# Reshaping a minibinder against a DUF5615 protein

Our target is a bacterial DUF5615 domain-containing protein.

Target sequence: MTPPKLYLDEDVDPLLAKVLRDRGYDVIAIHEIGQKSLRDREQLEFAINHGRAFLTHNVKHFVQLAQEYVTFQRPHFGIIVSNHLVFKELLRRTLRLLHQQSAENLRNQLIWLHNYK

Starting binder: SFEELAEALAKKLFQPKTRKIFEKYFEKNKGKAEKEFEKKSSASEKMEVVPKFIKKFLNKMADNAEEIFAEEDQ

The predicted pose of the binder on its target:
């Protein structure tokens, strides 16, 4: 089972990427690579081009993009949405997701971190 | 049919727990959308109704996710 690789949107605490990497997961935050000026679609496409699931707190915009992508059969590696959470809970839910799901399981899916509380 | 198309998209888009939430929403809210679907004369127009219905569901989820998922856990 191949673990998902993650790309964290700019609204996600970049400490999450550091802590997850310390746990052996492959995670990159937008804060770390200077991509802050990209629009929502361009951020998702960057994640896709790097084979990464995309984690964001911008729920409304990215649920719409997820629907667009399934409607037009555009592939992605997973779109993970969550409201803002205190860091400890964000970390706990993200670890549960990474433990329970393979990269293949996340392909083309819209995932709610609420499912991993 | 409207139901078949909606469930096909939901299967592609949602993990099982979220799909169960969608199915409950579908049963409560399908009536108006089914009528709109049946009124359309072309396949292209009919296919517009299904994404519109799912968009309404996703907007509700985006606005109320904590409450909705808590209710499912009950």

Every structure and binding outcome here is a prediction from a modelled interface, not a measurement.

## 1. Positions 61 and 63

We begin by changing the binder's Met61 to Phe and Asp63 to Ala, and the modelled interface deteriorates sharply. In our reference, the starting design, these third-helix residues do different jobs: Met61 rests against the target's Trp112, while Asp63 forms a salt bridge with its Lys60. Alanine cannot keep that bridge, but with no reliable pose for the mutant, we cannot apportion the blame.

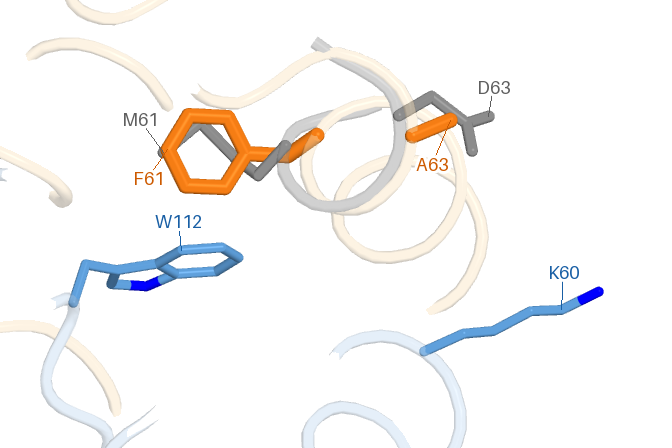
Met61 to Phe and Asp63 to Ala beside Trp112 and Lys60, with old side chains gray, new ones orange and target residues blue. Only one of the repeated predictions is pictured each time, with dashes for its possible hydrogen bonds; the text follows the consensus of the predictions, so the two can differ.

## 2. Positions 18 and 66

Next come Thr18 to Trp and Glu66 to Ser. Again the modelled interface deteriorates badly. Thr18, in the binder's second helix, hydrogen-bonds to the target's Asn115. Glu66, in the third, pairs with the target's positive Arg93 and Lys117 and hydrogen-bonds to His114. Serine lacks that reach and charge, and tryptophan may crowd its site, though the pose is too uncertain to tell.

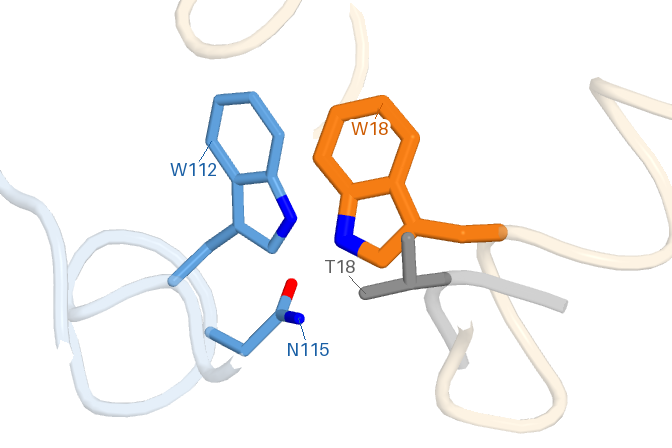
Thr18 to Trp, with target residues Trp112 and Asn115.

## 3. Positions 14 and 66

With Phe14 to Ser and Glu66 to Gln, the modelled interface deteriorates. Position 14, in a binder loop, only grazes the target either way. Glutamine has nearly glutamate's shape without its charge, and it gives up Arg93, His114 and Lys117, merely brushing the target's Asn83. The binder's Asp73 picks up Lys117, but its Leu13 loses a backbone hydrogen bond to the target's Leu110. Charge probably matters at 66, although this pair cannot isolate it.

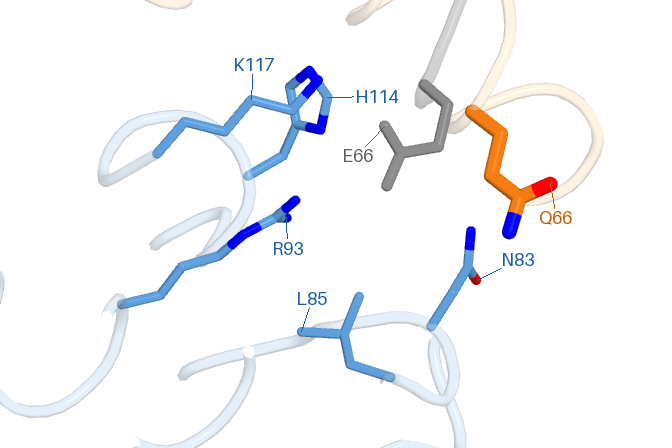
Glu66 to Gln, with target residues Asn83, Arg93, His114 and Lys117.

## 4. Positions 14 and 15

Now we take Phe14 to Glu and Gln15 to His, which brings a steep deterioration in the modelled interface. Gln15 ties the binder's loop to the target, lying against Ile111 and hydrogen-bonding to Tyr116, with a backbone-mediated bond to Gln109. A shorter, stiffer histidine may not manage all that, and a charge at 14 may be unwelcome. No dependable pose emerges to decide between them.

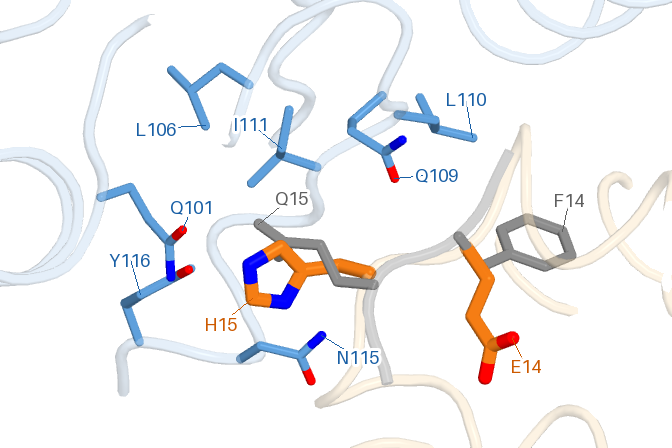
Gln15 to His and Phe14 to Glu, with target residues Gln109, Leu110, Ile111 and Tyr116.

## 5. Positions 9 and 13

In the first helix, we change Leu9 to Met and Leu13 to Ala. The modelled interface deteriorates. Both leucines lean on the target's Val70, and Leu13 also covers its Ala66 and Leu110. Met9 drifts off Val70, while Ala13 keeps only that contact and loses the backbone bond to Leu110. Hydrogen bonds from the binder's Thr18, Pro51 and Glu66 vanish too, suggesting that an underfilled hydrophobic patch unsettles the wider fit.

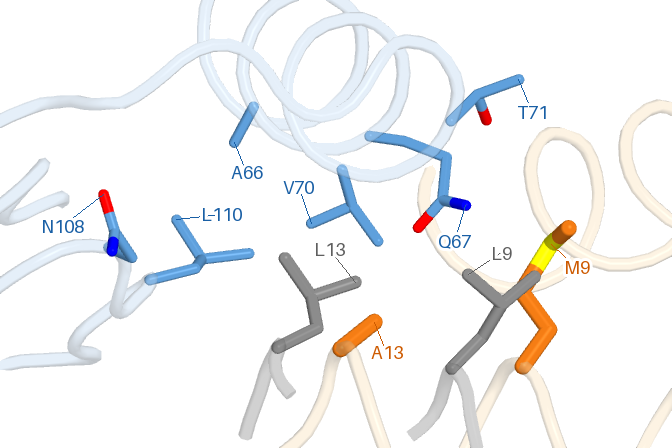
Leu13 to Ala and Leu9 to Met, with target residues Ala66, Gln67, Val70 and Leu110.

## 6. Position 54

This step makes one mutation, Ile54 to Met, and the modelled interface improves. Old and new side chains both sit against the target's Gln67, so the contacts alone don't explain the gain. Perhaps unbranched, flexible methionine settles more easily along the glutamine. We carry Met54 into the reference.

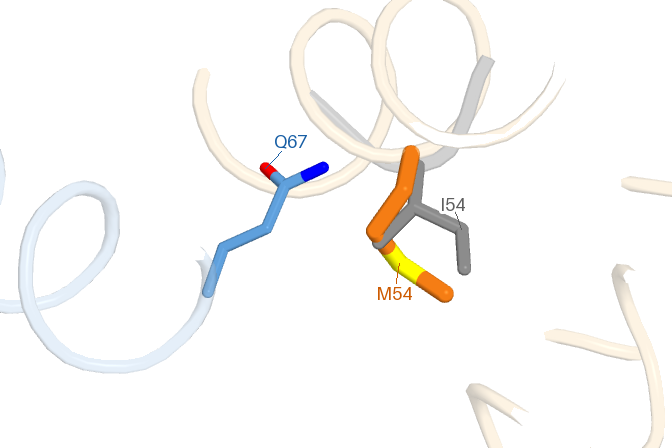
Ile54 to Met, with target residue Gln67.

## 7. Positions 17 and 62

When Lys17 goes to Ile and Ala62 to Met, the modelled interface deteriorates markedly. Position 17 stays against the target's Asn115. Met62 keeps alanine's contacts with the target's Val59 and Lys60 and adds Val63. But back along the helix, the binder's Met54 leaves Gln67, and its Lys55 and Asn59 leave the target's Gln64. Extra bulk at 62 may be levering the helix away, though Ile17 could contribute.

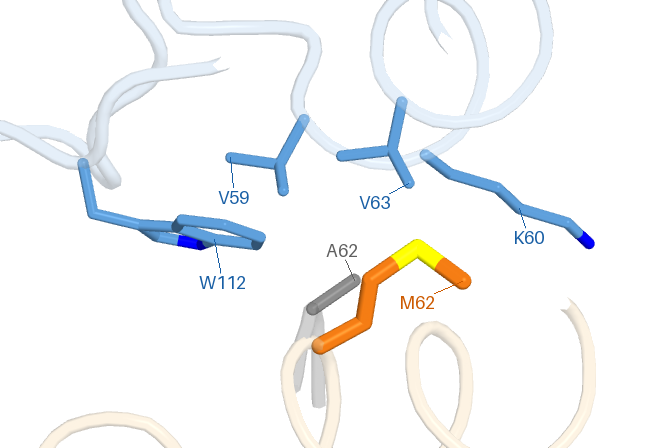
Ala62 to Met, with target residues Val59, Lys60 and Val63.

## 8. Position 9

Leu9 to Val leaves the modelled interface essentially unchanged. The shorter side chain only skims the target's Val70, so leucine's fuller contact apparently contributes little. We keep Leu9.

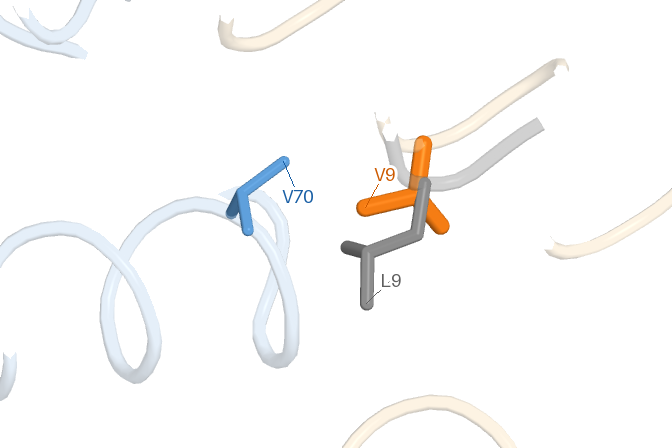
Leu9 to Val, with target residue Val70.

## 9. Positions 13 and 23

Here we combine Leu13 to Met with Glu23 to Lys. The modelled interface improves. Met13 keeps the target's Ala66 and Val70 and the backbone bond to Leu110, while trading its packing against Leu110 for Gln67. The binder's Phe14 now meets the target's Trp112, and its Ala65 withdraws from that ring.

Position 23 makes no lasting target contact, so methionine is the likelier cause, but we cannot exclude an effect of the charge reversal. Both mutations join the reference.

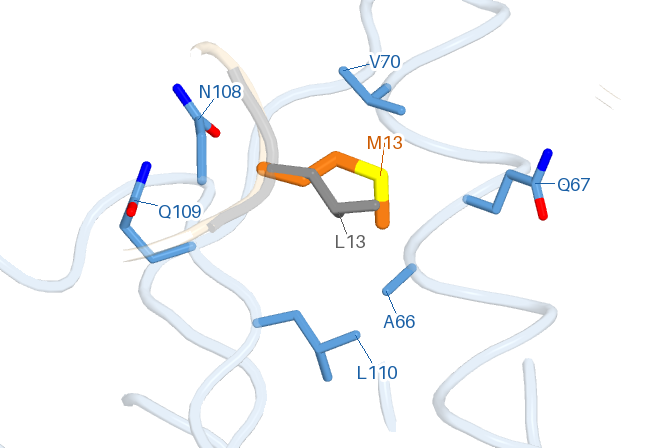
Leu13 to Met, with target residues Ala66, Gln67, Val70 and Leu110.

## 10. Position 65

After Ala65 to Ser, the modelled interface holds roughly steady. Alanine rests on the target's His114, whereas the more polar serine just brushes its Asn83 and Trp112. Elsewhere, the binder loses contacts from Phe14, Lys55 and Asn59 and gains others from Gln15 and Ala62. These may offset one another, and Ala65 stays.

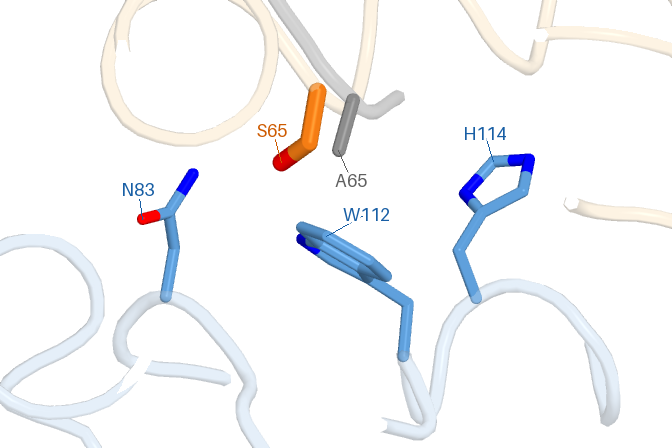
Ala65 to Ser, with target residues Asn83, Trp112 and His114.

## 11. Position 55

We change Lys55 to Val, and the modelled interface deteriorates. Lysine's long chain lies along the target's Gln64. Valine falls short, only grazing Gln67, and the binder's Asn59 also loses its hydrogen bond to Gln64. Those contacts disappeared without a net cost in step 10, so valine's poorer fit to a helix may matter as well.

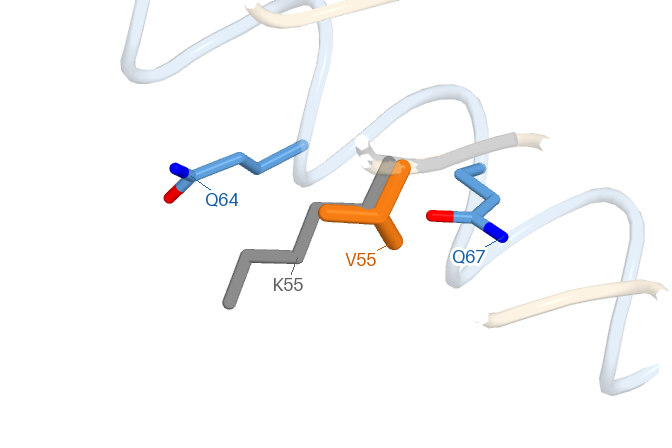
Lys55 to Val, with target residues Gln64 and Gln67.

## 12. Positions 14 and 61

For Phe14 to Tyr together with Met61 to Phe, the result is a deterioration of the modelled interface. Phe61 still touches the target's Trp112, but Tyr14 leaves it. The binder's Pro51 trades its backbone bond to Gln67 for contact with the target's Thr71, and Lys55 gains contacts nearby. Either the added hydroxyl or the rigid ring at 61 could disturb the fit around the tryptophan.

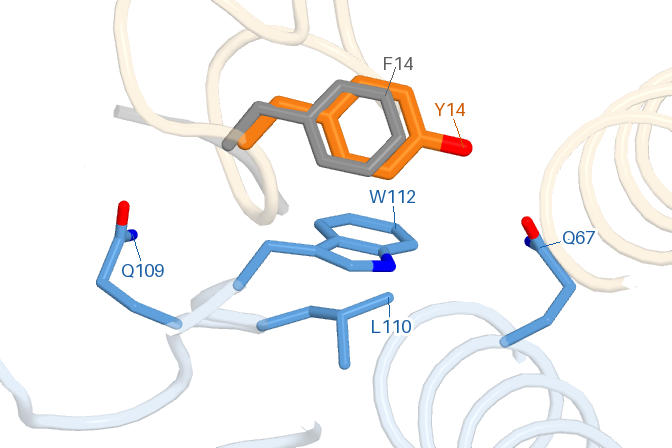
Phe14 to Tyr, with target residues Gln67, Gln109, Leu110 and Trp112.

## 13. Positions 13 and 62

The modelled interface's response to Met13 to Asn and Ala62 to Leu is a severe deterioration. Asparagine puts a short, polar group where methionine covered the target's Ala66 and Val70. Leucine adds bulk where alanine sat close against the target's Lys60. Both are plausible problems, but the binder finds no trustworthy placement for us to inspect.

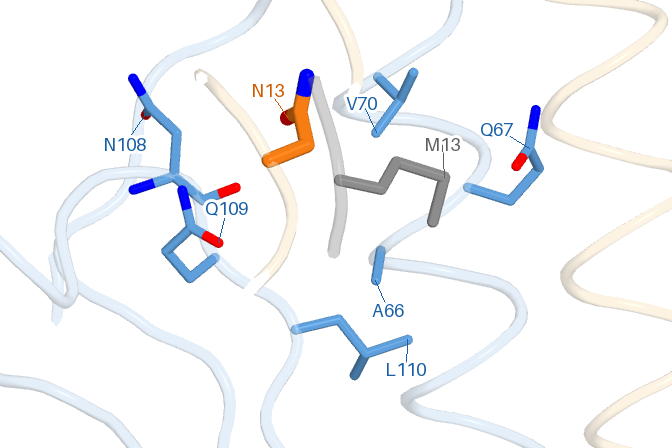
Met13 to Asn, with target residues Ala66, Gln67, Val70 and Leu110.

## 14. Positions 14 and 62

Now Phe14 goes to Trp and Ala62 to Arg, and the modelled interface deteriorates heavily. A larger ring must fit beside the target's Trp112, and arginine brings both bulk and like charge to the target's Lys60. Crowding and repulsion are reasonable guesses, since the model settles on no convincing arrangement.

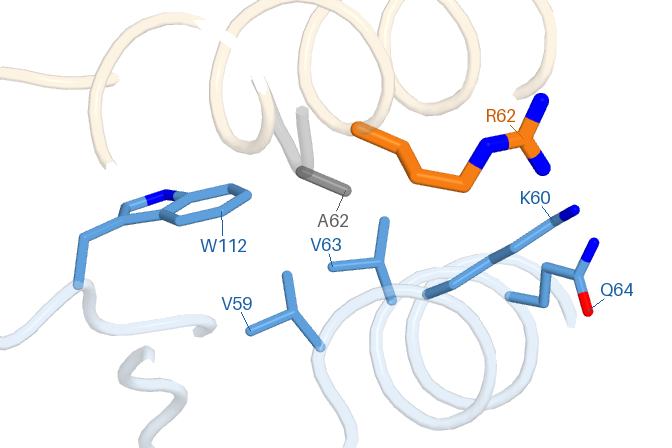
Ala62 to Arg, with target residues Val59, Lys60, Val63 and Gln64.

## 15. Position 14

On its own, Phe14 to Asp makes the modelled interface deteriorate greatly. Aspartate abandons the target's Trp112 and hovers near its Gln101, Asn105 and Gln109. The binder's Gln15 finds new hydrogen bonds, but Leu9 and Lys12 lose Val70, and Lys12 loses its backbone bond to Gln109. We can infer that phenylalanine helps position the loop and first helix, which would fit the poor showing of every variant here.

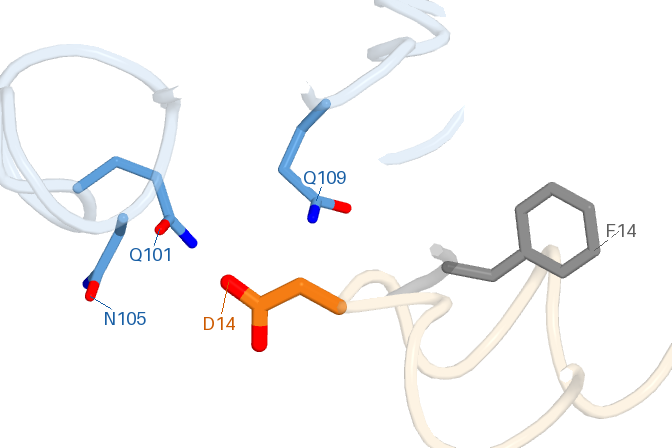
Phe14 to Asp, with the old binder laid onto the new pose and target residues Gln101, Asn105 and Gln109.

## 16. Positions 20 and 51

With Lys20 to Arg and Pro51 to Gln, we see the modelled interface improve. Neither residue at 20 holds on to the target. Gln51 keeps proline's backbone bond to the target's Gln67, adds hydrogen bonds to Gln67 and Thr71, and nestles against Thr71, although the binder's Lys55 slips off Gln64. An amide that both donates and accepts hydrogen bonds suits this polar patch and probably explains the gain, though it is not tested alone. We keep both mutations.

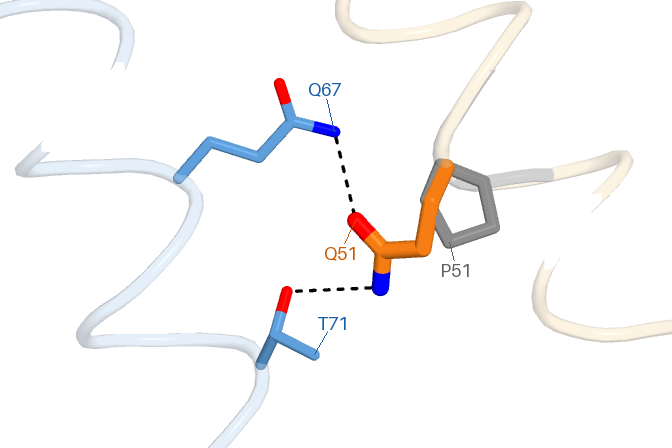
Pro51 to Gln, with target residues Gln67 and Thr71.

## What this target asks of a binder

The best design carries Leu13 to Met, Lys20 to Arg, Glu23 to Lys, Pro51 to Gln and Ile54 to Met. Its interface is confidently modelled and predicted to be far better than the starting one.

Final binder: SFEELAEALAKKMFQPKTRRIFKKYFEKNKGKAEKEFEKKSSASEKMEVVQKFMKKFLNKMADNAEEIFAEEDQ

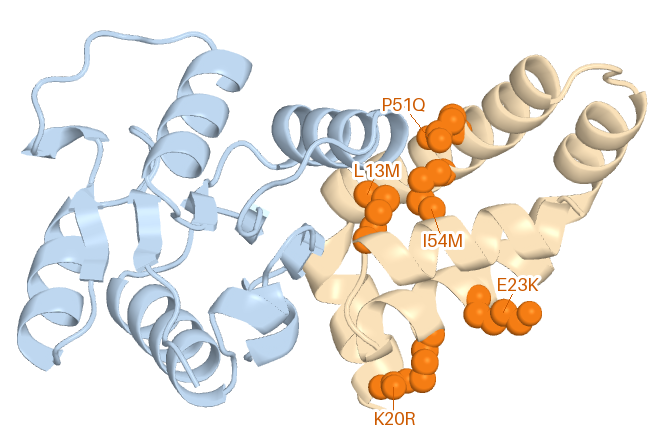
The final complex, with the target pale blue, the binder pale orange and side chains that differ from the start as orange spheres.

Along the target helix bearing Gln67, Val70 and Thr71, the predictions favor flexible hydrophobic residues at binder positions 13 and 54 and a hydrogen-bonding glutamine at 51. The binder's Leu58 rests on this helix too, and Lys55 fares better than valine.

Around the target's Trp112, they favor keeping the binder's Phe14 and Met61, with the untested Phe69 alongside and Gln15 supplying hydrogen bonds. They also favor acids at binder positions 63 and 66, facing the target's Lys60, Arg93 and Lys117. Position 9 tolerates valine, and 65 tolerates serine.

The clearest thing to avoid is aspartate at 14. Bulk at 62, a small or polar residue at 13, and loss of either acid also accompany poorer predictions, though that evidence comes only from paired mutations.